The target is a plasmid stabilization protein from an Actinomycetota bacterium, possibly just one domain of it.

Target sequence: MIYKVVFKGTTLKQLNRLPKADKARINAAIELLKTNPVPPAAKKLRDRPGYRIRVGNYRIIYHFEKSEIQILILKISHRKNVYQIN

Starting nanobody (the binder), numbered sequentially along the chain: DVQLVESGGGLVQPGGSLRLSCAYSGSIDRFLIADWYRQAPGKERELVAGIIISLTGGADSTNYADSVKGRFTISRDSAKNTVYLQMNSLKPEDTAVYYCNAFLAARGRFDDYWGQGTQVTVSS

A model of the two together, with the target as the first chain:
């Protein structure tokens, strides 16, 4: 079963404006969600519907609808504190 | 814990070939992207070749820096947890420390991991 990805609000524009390498990493993580919407890397949100994955210094909030076979990308946010690779 | 270890570097004459290996180990949920970077003394680290793993059984997607197209080939052997860089027709300007980088899912996150590097020297 392969889920269809739907970007809500401004999230698609946000993604397309990111540095090329960051965009590639986030897209690769989202591709995994399409075949496995709750991978080991996913955490269920506390006190609200949805899930979170962390991709480097980015957090991606999403939800999936099994009946519509859709993944809804709800938020992409960035932590400003680290850009360096360890 | 995830570890990447490069091997296969060394000294070679111009026109020669080397094959670099990047072996990865540890508790990995999913391997997603592998890249080879290089850094010559006094220069910035540059992307040399990359491979994006197909999750649907199709062909992996590869990309190369213009300076190495047609001479270098990135590949992988998932059975051996290893990514390769075949370097043919080597030139003195290919002299650098080569680094393996992997983007993967492990331990609750998607993140990049780096090897320690392997020296490649192309000299007469």
């Amino acid at each position: 079963m392969i889920y269809k990805v739907v970007f809500k609000g401004t999230t698609l524009k946000q993604l397309n404006r990111l540095p090329k390498a960051d965009k590639a990493r986030i897209n690769a993580a989202i591709e995994l969600l399409k075949t496995n919407p709750v991978p080991p890397a996913a955490k269920k949100l506390r006190d609200r519907p949805g899930y979170r994955i962390r991709v480097g210094n980015y957090r991606i909030i999403y939800h999936f609808e099994k009946s519509e076979i859709q993944i809804l990308i709800l938020k992409i946010s960035h932590r400003k504190n680290v850009y360096q690779i360890n | 814990d995830v570890q990447l270890v490069e091997s296969g570097g060394g000294l070679v004459q111009p026109g020669g070939s080397l094959r670099l290996s990047c072996a990865y180990s540890g508790s990995i949920d999913r391997f997603l992207i592998a890249d080879w970077y290089r850094q010559a003394p006094g220069k910035e680290r540059e992307l040399v070749a990359g491979i994006i793993i197909s999750l649907t059984g199709g062909a992996d997607s590869t990309n190369y820096a213009d300076s190495v197209k047609g001479r270098f080939t990135i590949s992988r052997d998932s059975a051996k947890n290893t990514v390769y860089l075949q370097m043919n027709s080597l030139k003195p300007e290919d002299t650098a420390v080569y680094y393996c980088n992997a983007f993967l899912a492990a331990r609750g996150r998607f993140d990049d991991y780096w090897g320690q590097g392997t020296q490649v020297t192309v000299s007469s």

All structures and binding effects here are computed predictions, not laboratory measurements.

## Mutant 1: position 30

With p.Arg30Ser in CDR1, predicted binding is stronger. The binder's arginine lies against target Leu32, whereas serine only grazes it. That contact seems dispensable, and a long, charged side chain may be a poor neighbor for leucine. This mutant becomes the template for further mutations.

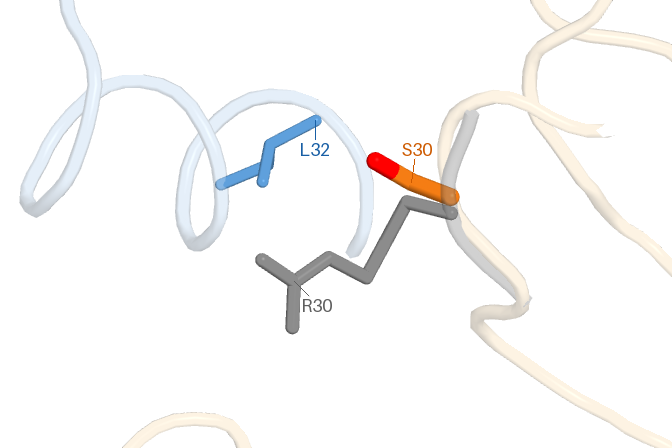
p.Arg30Ser beside target Leu32, with the old side chain gray, the new one orange and target residues blue. Here and below, any dashes link polar atoms that lie close in one sampled model; only those that persist from model to model count as bonds in the text.

## Mutant 2: position 108

The CDR3 mutation p.Gly108Asp leaves computed binding about the same. Glycine brushes target Ala41, and aspartate also brushes target Arg54 without forming a salt bridge. Opposite charges in loose proximity apparently achieve little here, and the template keeps glycine.

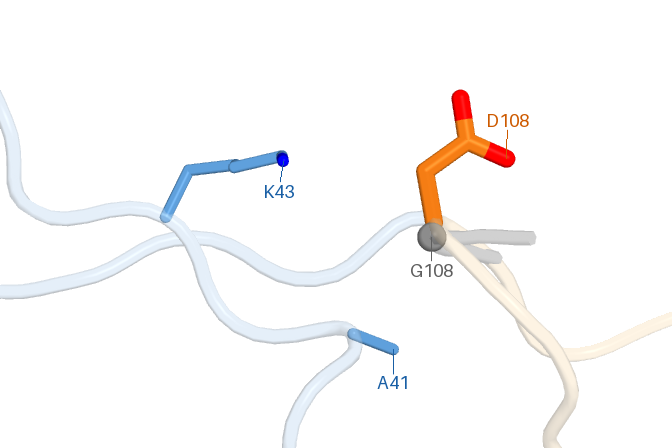
p.Gly108Asp with target Ala41 and Lys43.

## Mutant 3: positions 110 and 112

Combining p.Phe110Ile and p.Asp112Gln in CDR3 makes predicted binding much weaker, with no reliable pose. In the template, Phe110 nestles among target Ala29, Leu32, Ala41, Ile53 and Val55, while its backbone hydrogen-bonds to the backbone of target Arg54 and Gly56. Binder Asp112 forms a salt bridge with target Arg25. Losing either the ring or the charge could be responsible, and neither mutation is kept.

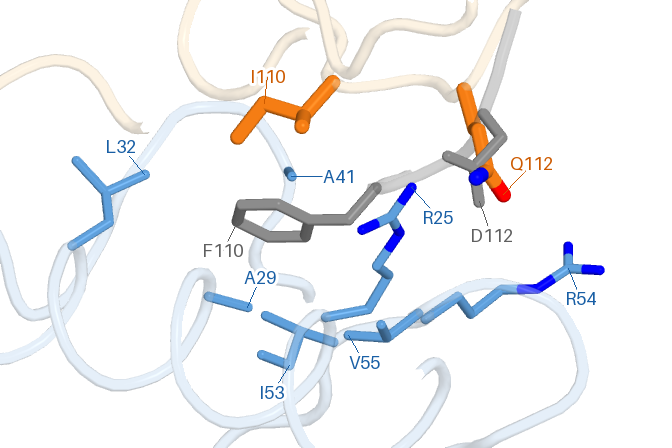
p.Phe110Ile and p.Asp112Gln laid onto the template's pose, with target residues including Arg25, Ile53 and Val55.

## Mutant 4: position 110

With p.Phe110Trp, computed binding drops sharply and the binder has no dependable placement. Tryptophan is still aromatic, but it may be too large for the hydrophobic pocket around target Ile53 and Val55. Phenylalanine stays.

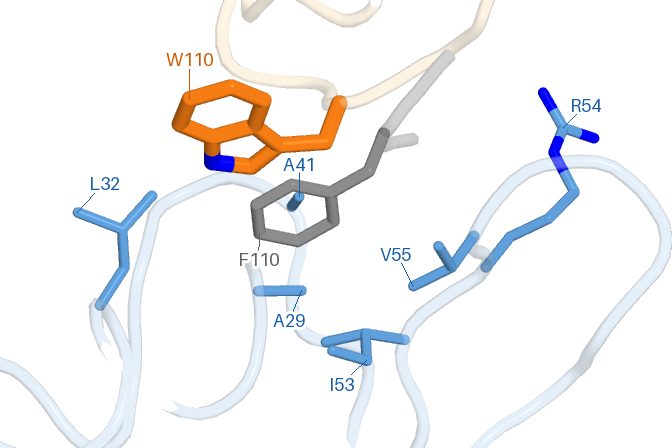
p.Phe110Trp among target Ala29, Leu32, Ala41, Ile53, Arg54 and Val55.

## Mutant 5: position 110

Predicted binding is far weaker for p.Phe110Asp, whose pose is also uncertain. Aspartate would bring a charge into a nonpolar pocket while leaving much of it empty. Taken together, the replacements suggest that this site needs both the shape and the hydrophobicity of Phe110, which is retained.

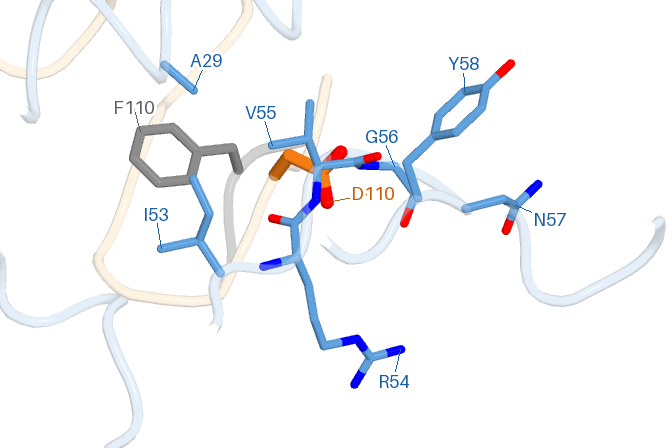
p.Phe110Asp laid onto the template's pose, with target Ala29 and the stretch from Ile53 to Tyr58.

## Mutant 6: position 29

In CDR1, p.Asp29Leu sends computed binding steeply down, leaving no trustworthy pose. The template's aspartate rests against target Pro40. Leucine might seem a natural partner for proline, so this contact does not explain the loss. The mutation is dropped.

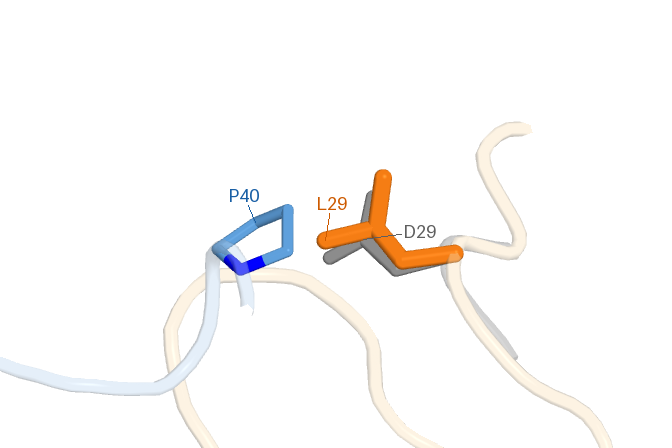
p.Asp29Leu next to target Pro40.

## Mutant 7: position 103

The CDR3 mutation p.Phe103Leu gives much weaker predicted binding and no settled complex. Binder Phe103 lies against Arg25 and Ala28 of the target helix and Val55 of a target strand. Leucine is hydrophobic too, but probably cannot span these surfaces as the flat ring does. Phe103 remains.

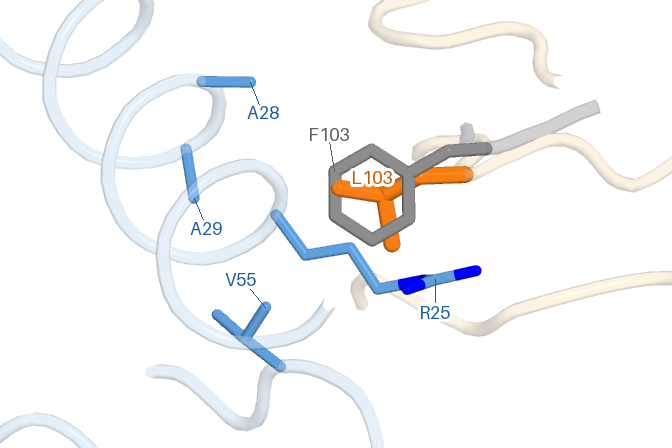
p.Phe103Leu with target Arg25, Ala28, Ala29 and Val55.

## Mutant 8: positions 32 and 108

When p.Leu32Phe and p.Gly108Glu are made together, computed binding falls a long way and the pose becomes unreliable. Binder Leu32, in CDR1, sits against target Ala28, where a ring might crowd the helix. The earlier tolerance of aspartate at 108 casts some suspicion on Phe32, but glutamate is longer and is not tested alone. Both are discarded.

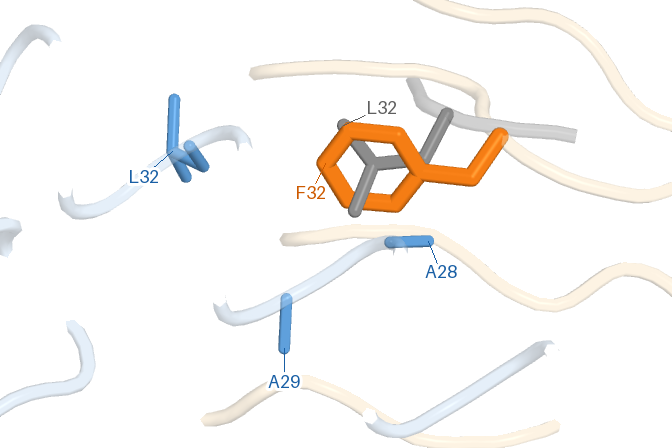
The p.Leu32Phe mutation with target Ala28, Ala29 and Leu32.

## Mutant 9: positions 30 and 111

For p.Ser30Arg plus p.Asp111Tyr, predicted binding is much weaker, with no credible placement. Both template residues make only glancing contacts, Ser30 with target Leu32 and Asp111 with target Gly56. The starting design holds a pose with Arg30, so tyrosine is the likelier cause, perhaps by disturbing CDR3 next to Phe110. The template is unchanged.

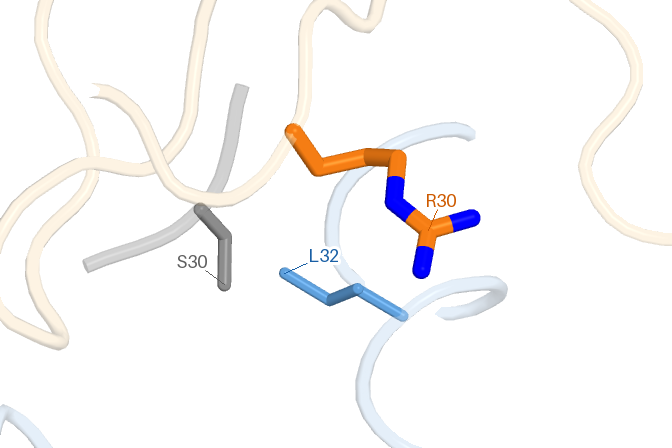
The p.Ser30Arg mutation beside target Leu32.

## Mutant 10: positions 31 and 55

Pairing p.Phe31Leu in CDR1 with p.Leu55Ala in CDR2 raises computed binding. Neither residue at binder position 31 touches the target consistently. Binder Leu55 lies against target Glu31 and Leu32, whereas alanine keeps the Glu31 contact and gains a backbone hydrogen bond to target Thr35. Neighboring binder Thr56 now meets target Ile2 and Thr35.

A smaller side chain may let CDR2 settle closer, although the two mutations cannot be credited separately. Both enter the template.

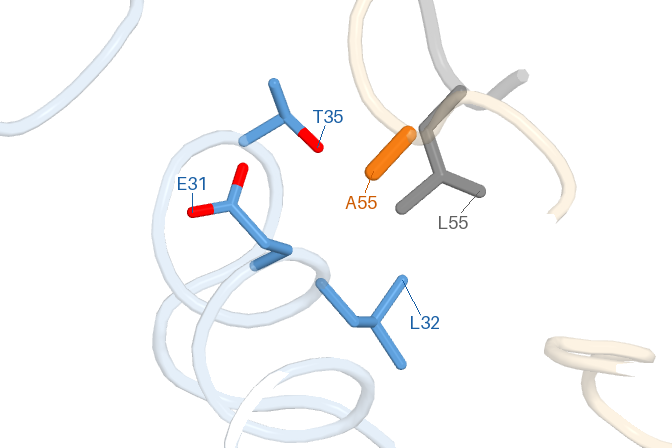
The p.Leu55Ala mutation with target Glu31, Leu32 and Thr35.

## Mutant 11: position 33

With p.Ile33Val in CDR1, predicted binding is far weaker and no convincing pose emerges. Binder Ile33 leans on target Arg25 and Ala28. Valine is only one carbon shorter, which suggests that the full reach of isoleucine matters against this helix. Ile33 stays.

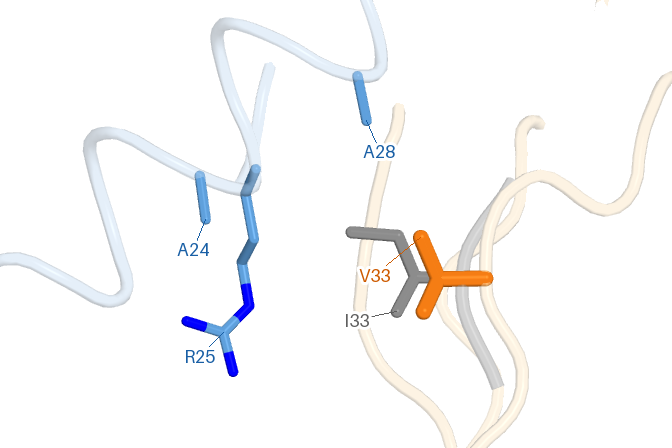
p.Ile33Val with target Ala24, Arg25 and Ala28.

## Mutant 12: position 35

Computed binding goes up substantially with p.Asp35Glu in CDR1. Both acids form a salt bridge with target Arg25, but with glutamate, binder Leu32 also reaches target Ala29 and binder Ile33 reaches target Ala24. The extra methylene plausibly preserves the charge pair while letting the loop sit better on the helix. This is the new template.

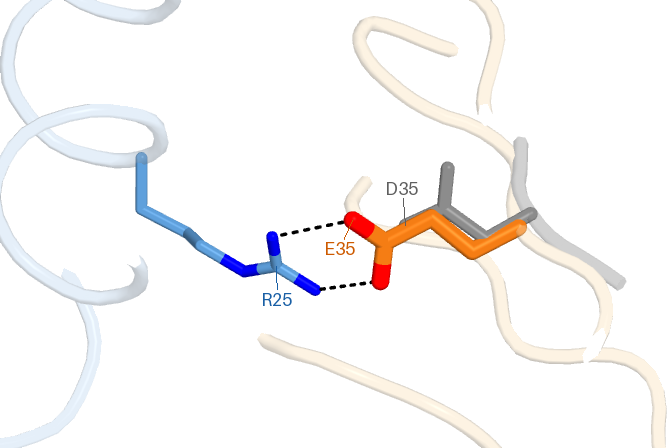
p.Asp35Glu and target Arg25.

## Mutant 13: positions 32 and 103

Together, p.Leu32Arg and p.Phe103Leu make predicted binding much weaker, and the pose is unresolved. Arginine would put a charge where binder Leu32 covers target Ala28 and Ala29, while leucine removes the ring lying on target Arg25 and Val55. Since p.Phe103Leu alone was damaging in an earlier template, little can be concluded about arginine. Neither is carried forward.

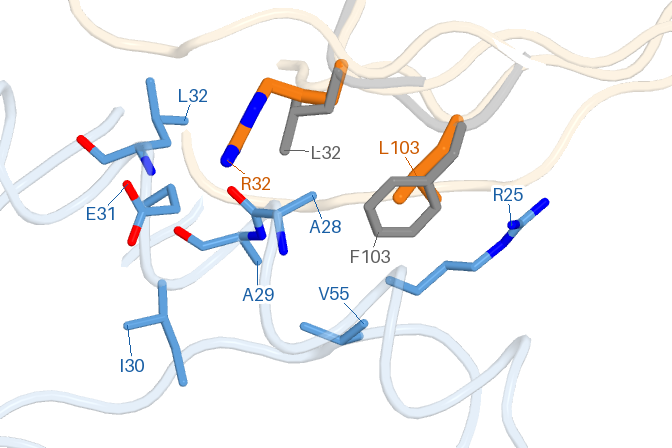
p.Leu32Arg and p.Phe103Leu laid onto the template's pose, with target residues including Arg25, Ala28, Ala29 and Val55.

## Mutant 14: position 112

With p.Asp112Glu, computed binding goes down sharply. Glutamate keeps the salt bridge to target Arg25 and adds side-chain packing against it, but binder Glu35 loses its own bridge to that arginine. Binder Ile33 also trades its contact with target Ala24 for one with Arg25. The acids share a partner, so lengthening this one seems to upset the other. Asp112 is retained.

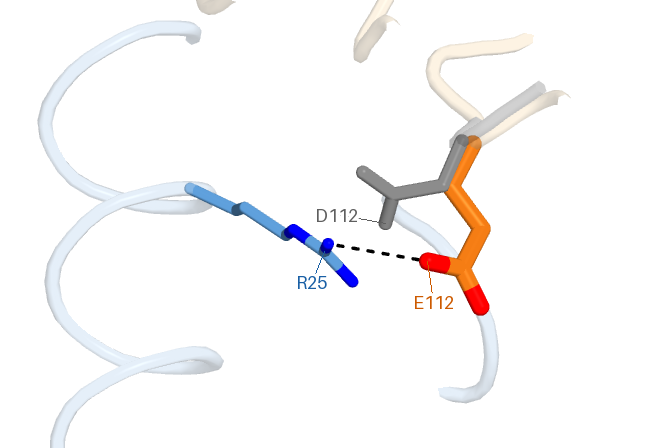
p.Asp112Glu and target Arg25.

## Mutant 15: position 103

Predicted binding is much weaker with p.Phe103Tyr. Tyrosine preserves the contacts with target Arg25 and Val55, adds one with Ala28 and hydrogen-bonds to the Arg25 backbone. These gains do not explain the result, though burying a hydroxyl may cost more than the bond returns. The template keeps phenylalanine.

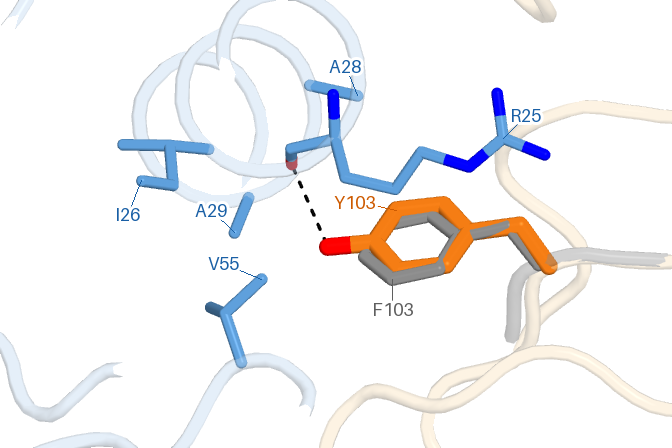
p.Phe103Tyr with target Arg25, Ile26, Ala28, Ala29 and Val55.

## Mutant 16: positions 29 and 35

The combination of p.Asp29Tyr and p.Glu35Pro lowers computed binding greatly. Tyrosine still meets target Pro40, but proline has no steady contact and the salt bridge from this position to target Arg25 disappears. Binder Ser30 and Ala55 move against target Leu32, while binder Leu32 loses target Ala29 and Ala55 loses its hydrogen bond to target Thr35.

The missing bridge is a plausible cause, but replacing Asp29 was also costly earlier, so either mutation could contribute. Both are rejected.

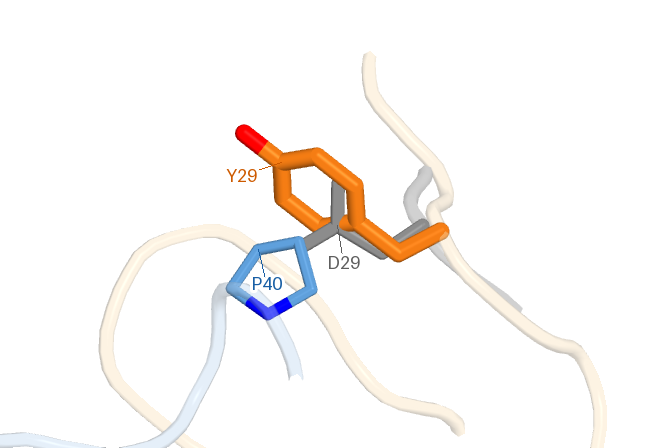
The p.Asp29Tyr mutation next to target Pro40.

## Mutant 17: position 109

In CDR3, p.Arg109Met leaves predicted binding essentially unchanged. Binder Arg109 lies along target Arg54 despite their like charges and hydrogen-bonds to the backbone of target Gly56. Methionine touches both, with neither the repulsion nor the hydrogen bond, and the two effects may cancel. Arginine stays in the template.

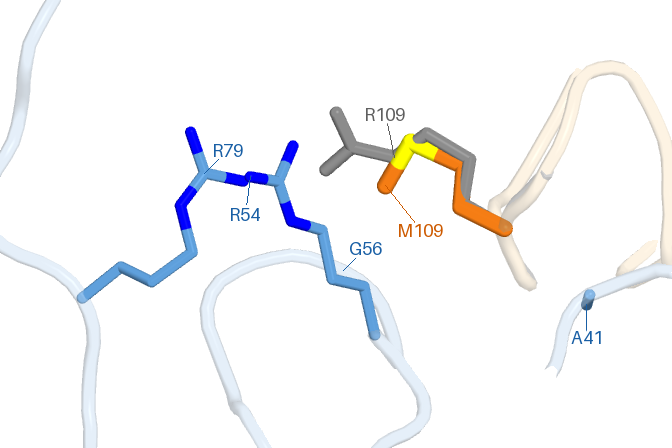
p.Arg109Met with target Ala41, Arg54, Gly56 and Arg79.

## Mutant 18: positions 32 and 101

With p.Leu32Trp and p.Asn101Glu, computed binding falls steeply and no reliable complex is found. Tryptophan may be too bulky against target Ala28 and Ala29. Binder Asn101, in CDR3, hydrogen-bonds to target Arg25, and glutamate there could crowd more negative charge beside binder Glu35 and Asp112. The effects cannot be separated, and neither mutation is kept.

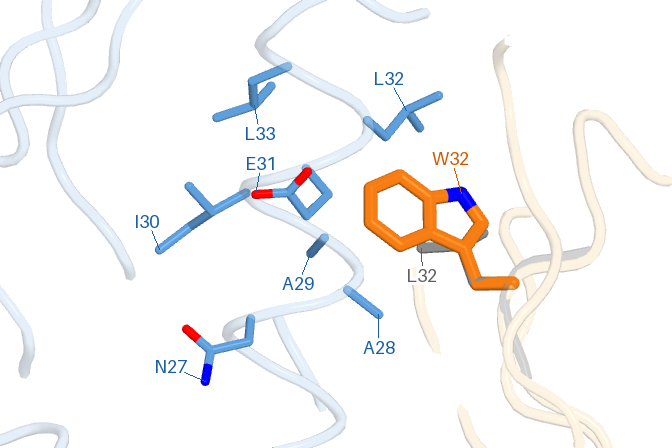
The p.Leu32Trp mutation laid onto the template's pose, with target residues Asn27 through Leu33.

## What the predictions favor

The best design is mutant 12, carrying p.Arg30Ser, p.Phe31Leu, p.Asp35Glu and p.Leu55Ala. Its modelled interface is confident, and its predicted binding is much stronger than that of the starting nanobody.

Final sequence: DVQLVESGGGLVQPGGSLRLSCAYSGSIDSLLIAEWYRQAPGKERELVAGIIISATGGADSTNYADSVKGRFTISRDSAKNTVYLQMNSLKPEDTAVYYCNAFLAARGRFDDYWGQGTQVTVSS

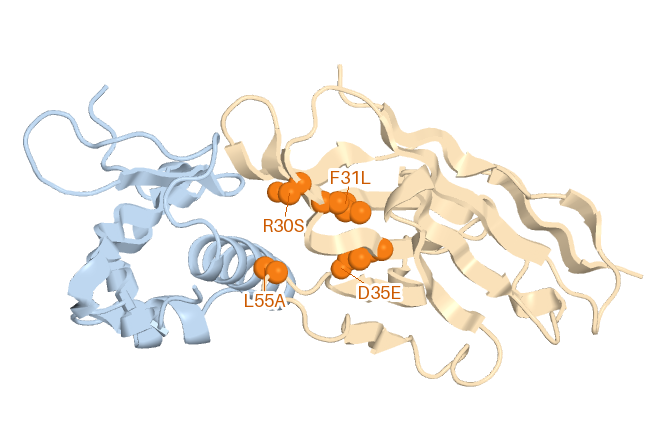
The final complex, with the target pale blue, the binder pale orange and side chains that differ from the start as orange spheres.

The predictions favor a binder that surrounds target Arg25 with polar partners of the right length: glutamate at 35, aspartate at 112 and the hydrogen-bonding Asn101. They also favor phenylalanine at 110, in the pocket formed by target Ala29, Leu32, Ala41, Ile53 and Val55, and at 103, between target Arg25 and Val55.

Along the target helix, the preferred side chains are aliphatic, with isoleucine at binder position 33 and leucine at 32, although replacements at 32 are only tested in pairs. Small residues suit the region near target Leu32 and Thr35: serine at 30, and alanine at 55 in combination with Leu31. Asp29 is worth keeping, for reasons the contacts leave unclear, while positions 108 and 109 show some tolerance.

The changes to avoid are replacing either of those phenylalanines, even with another aromatic, shortening Ile33, lengthening Asp112 alongside Glu35, and probably removing either acid from target Arg25. An added contact or hydrogen bond is not enough to make predicted binding stronger, particularly when it displaces an existing interaction.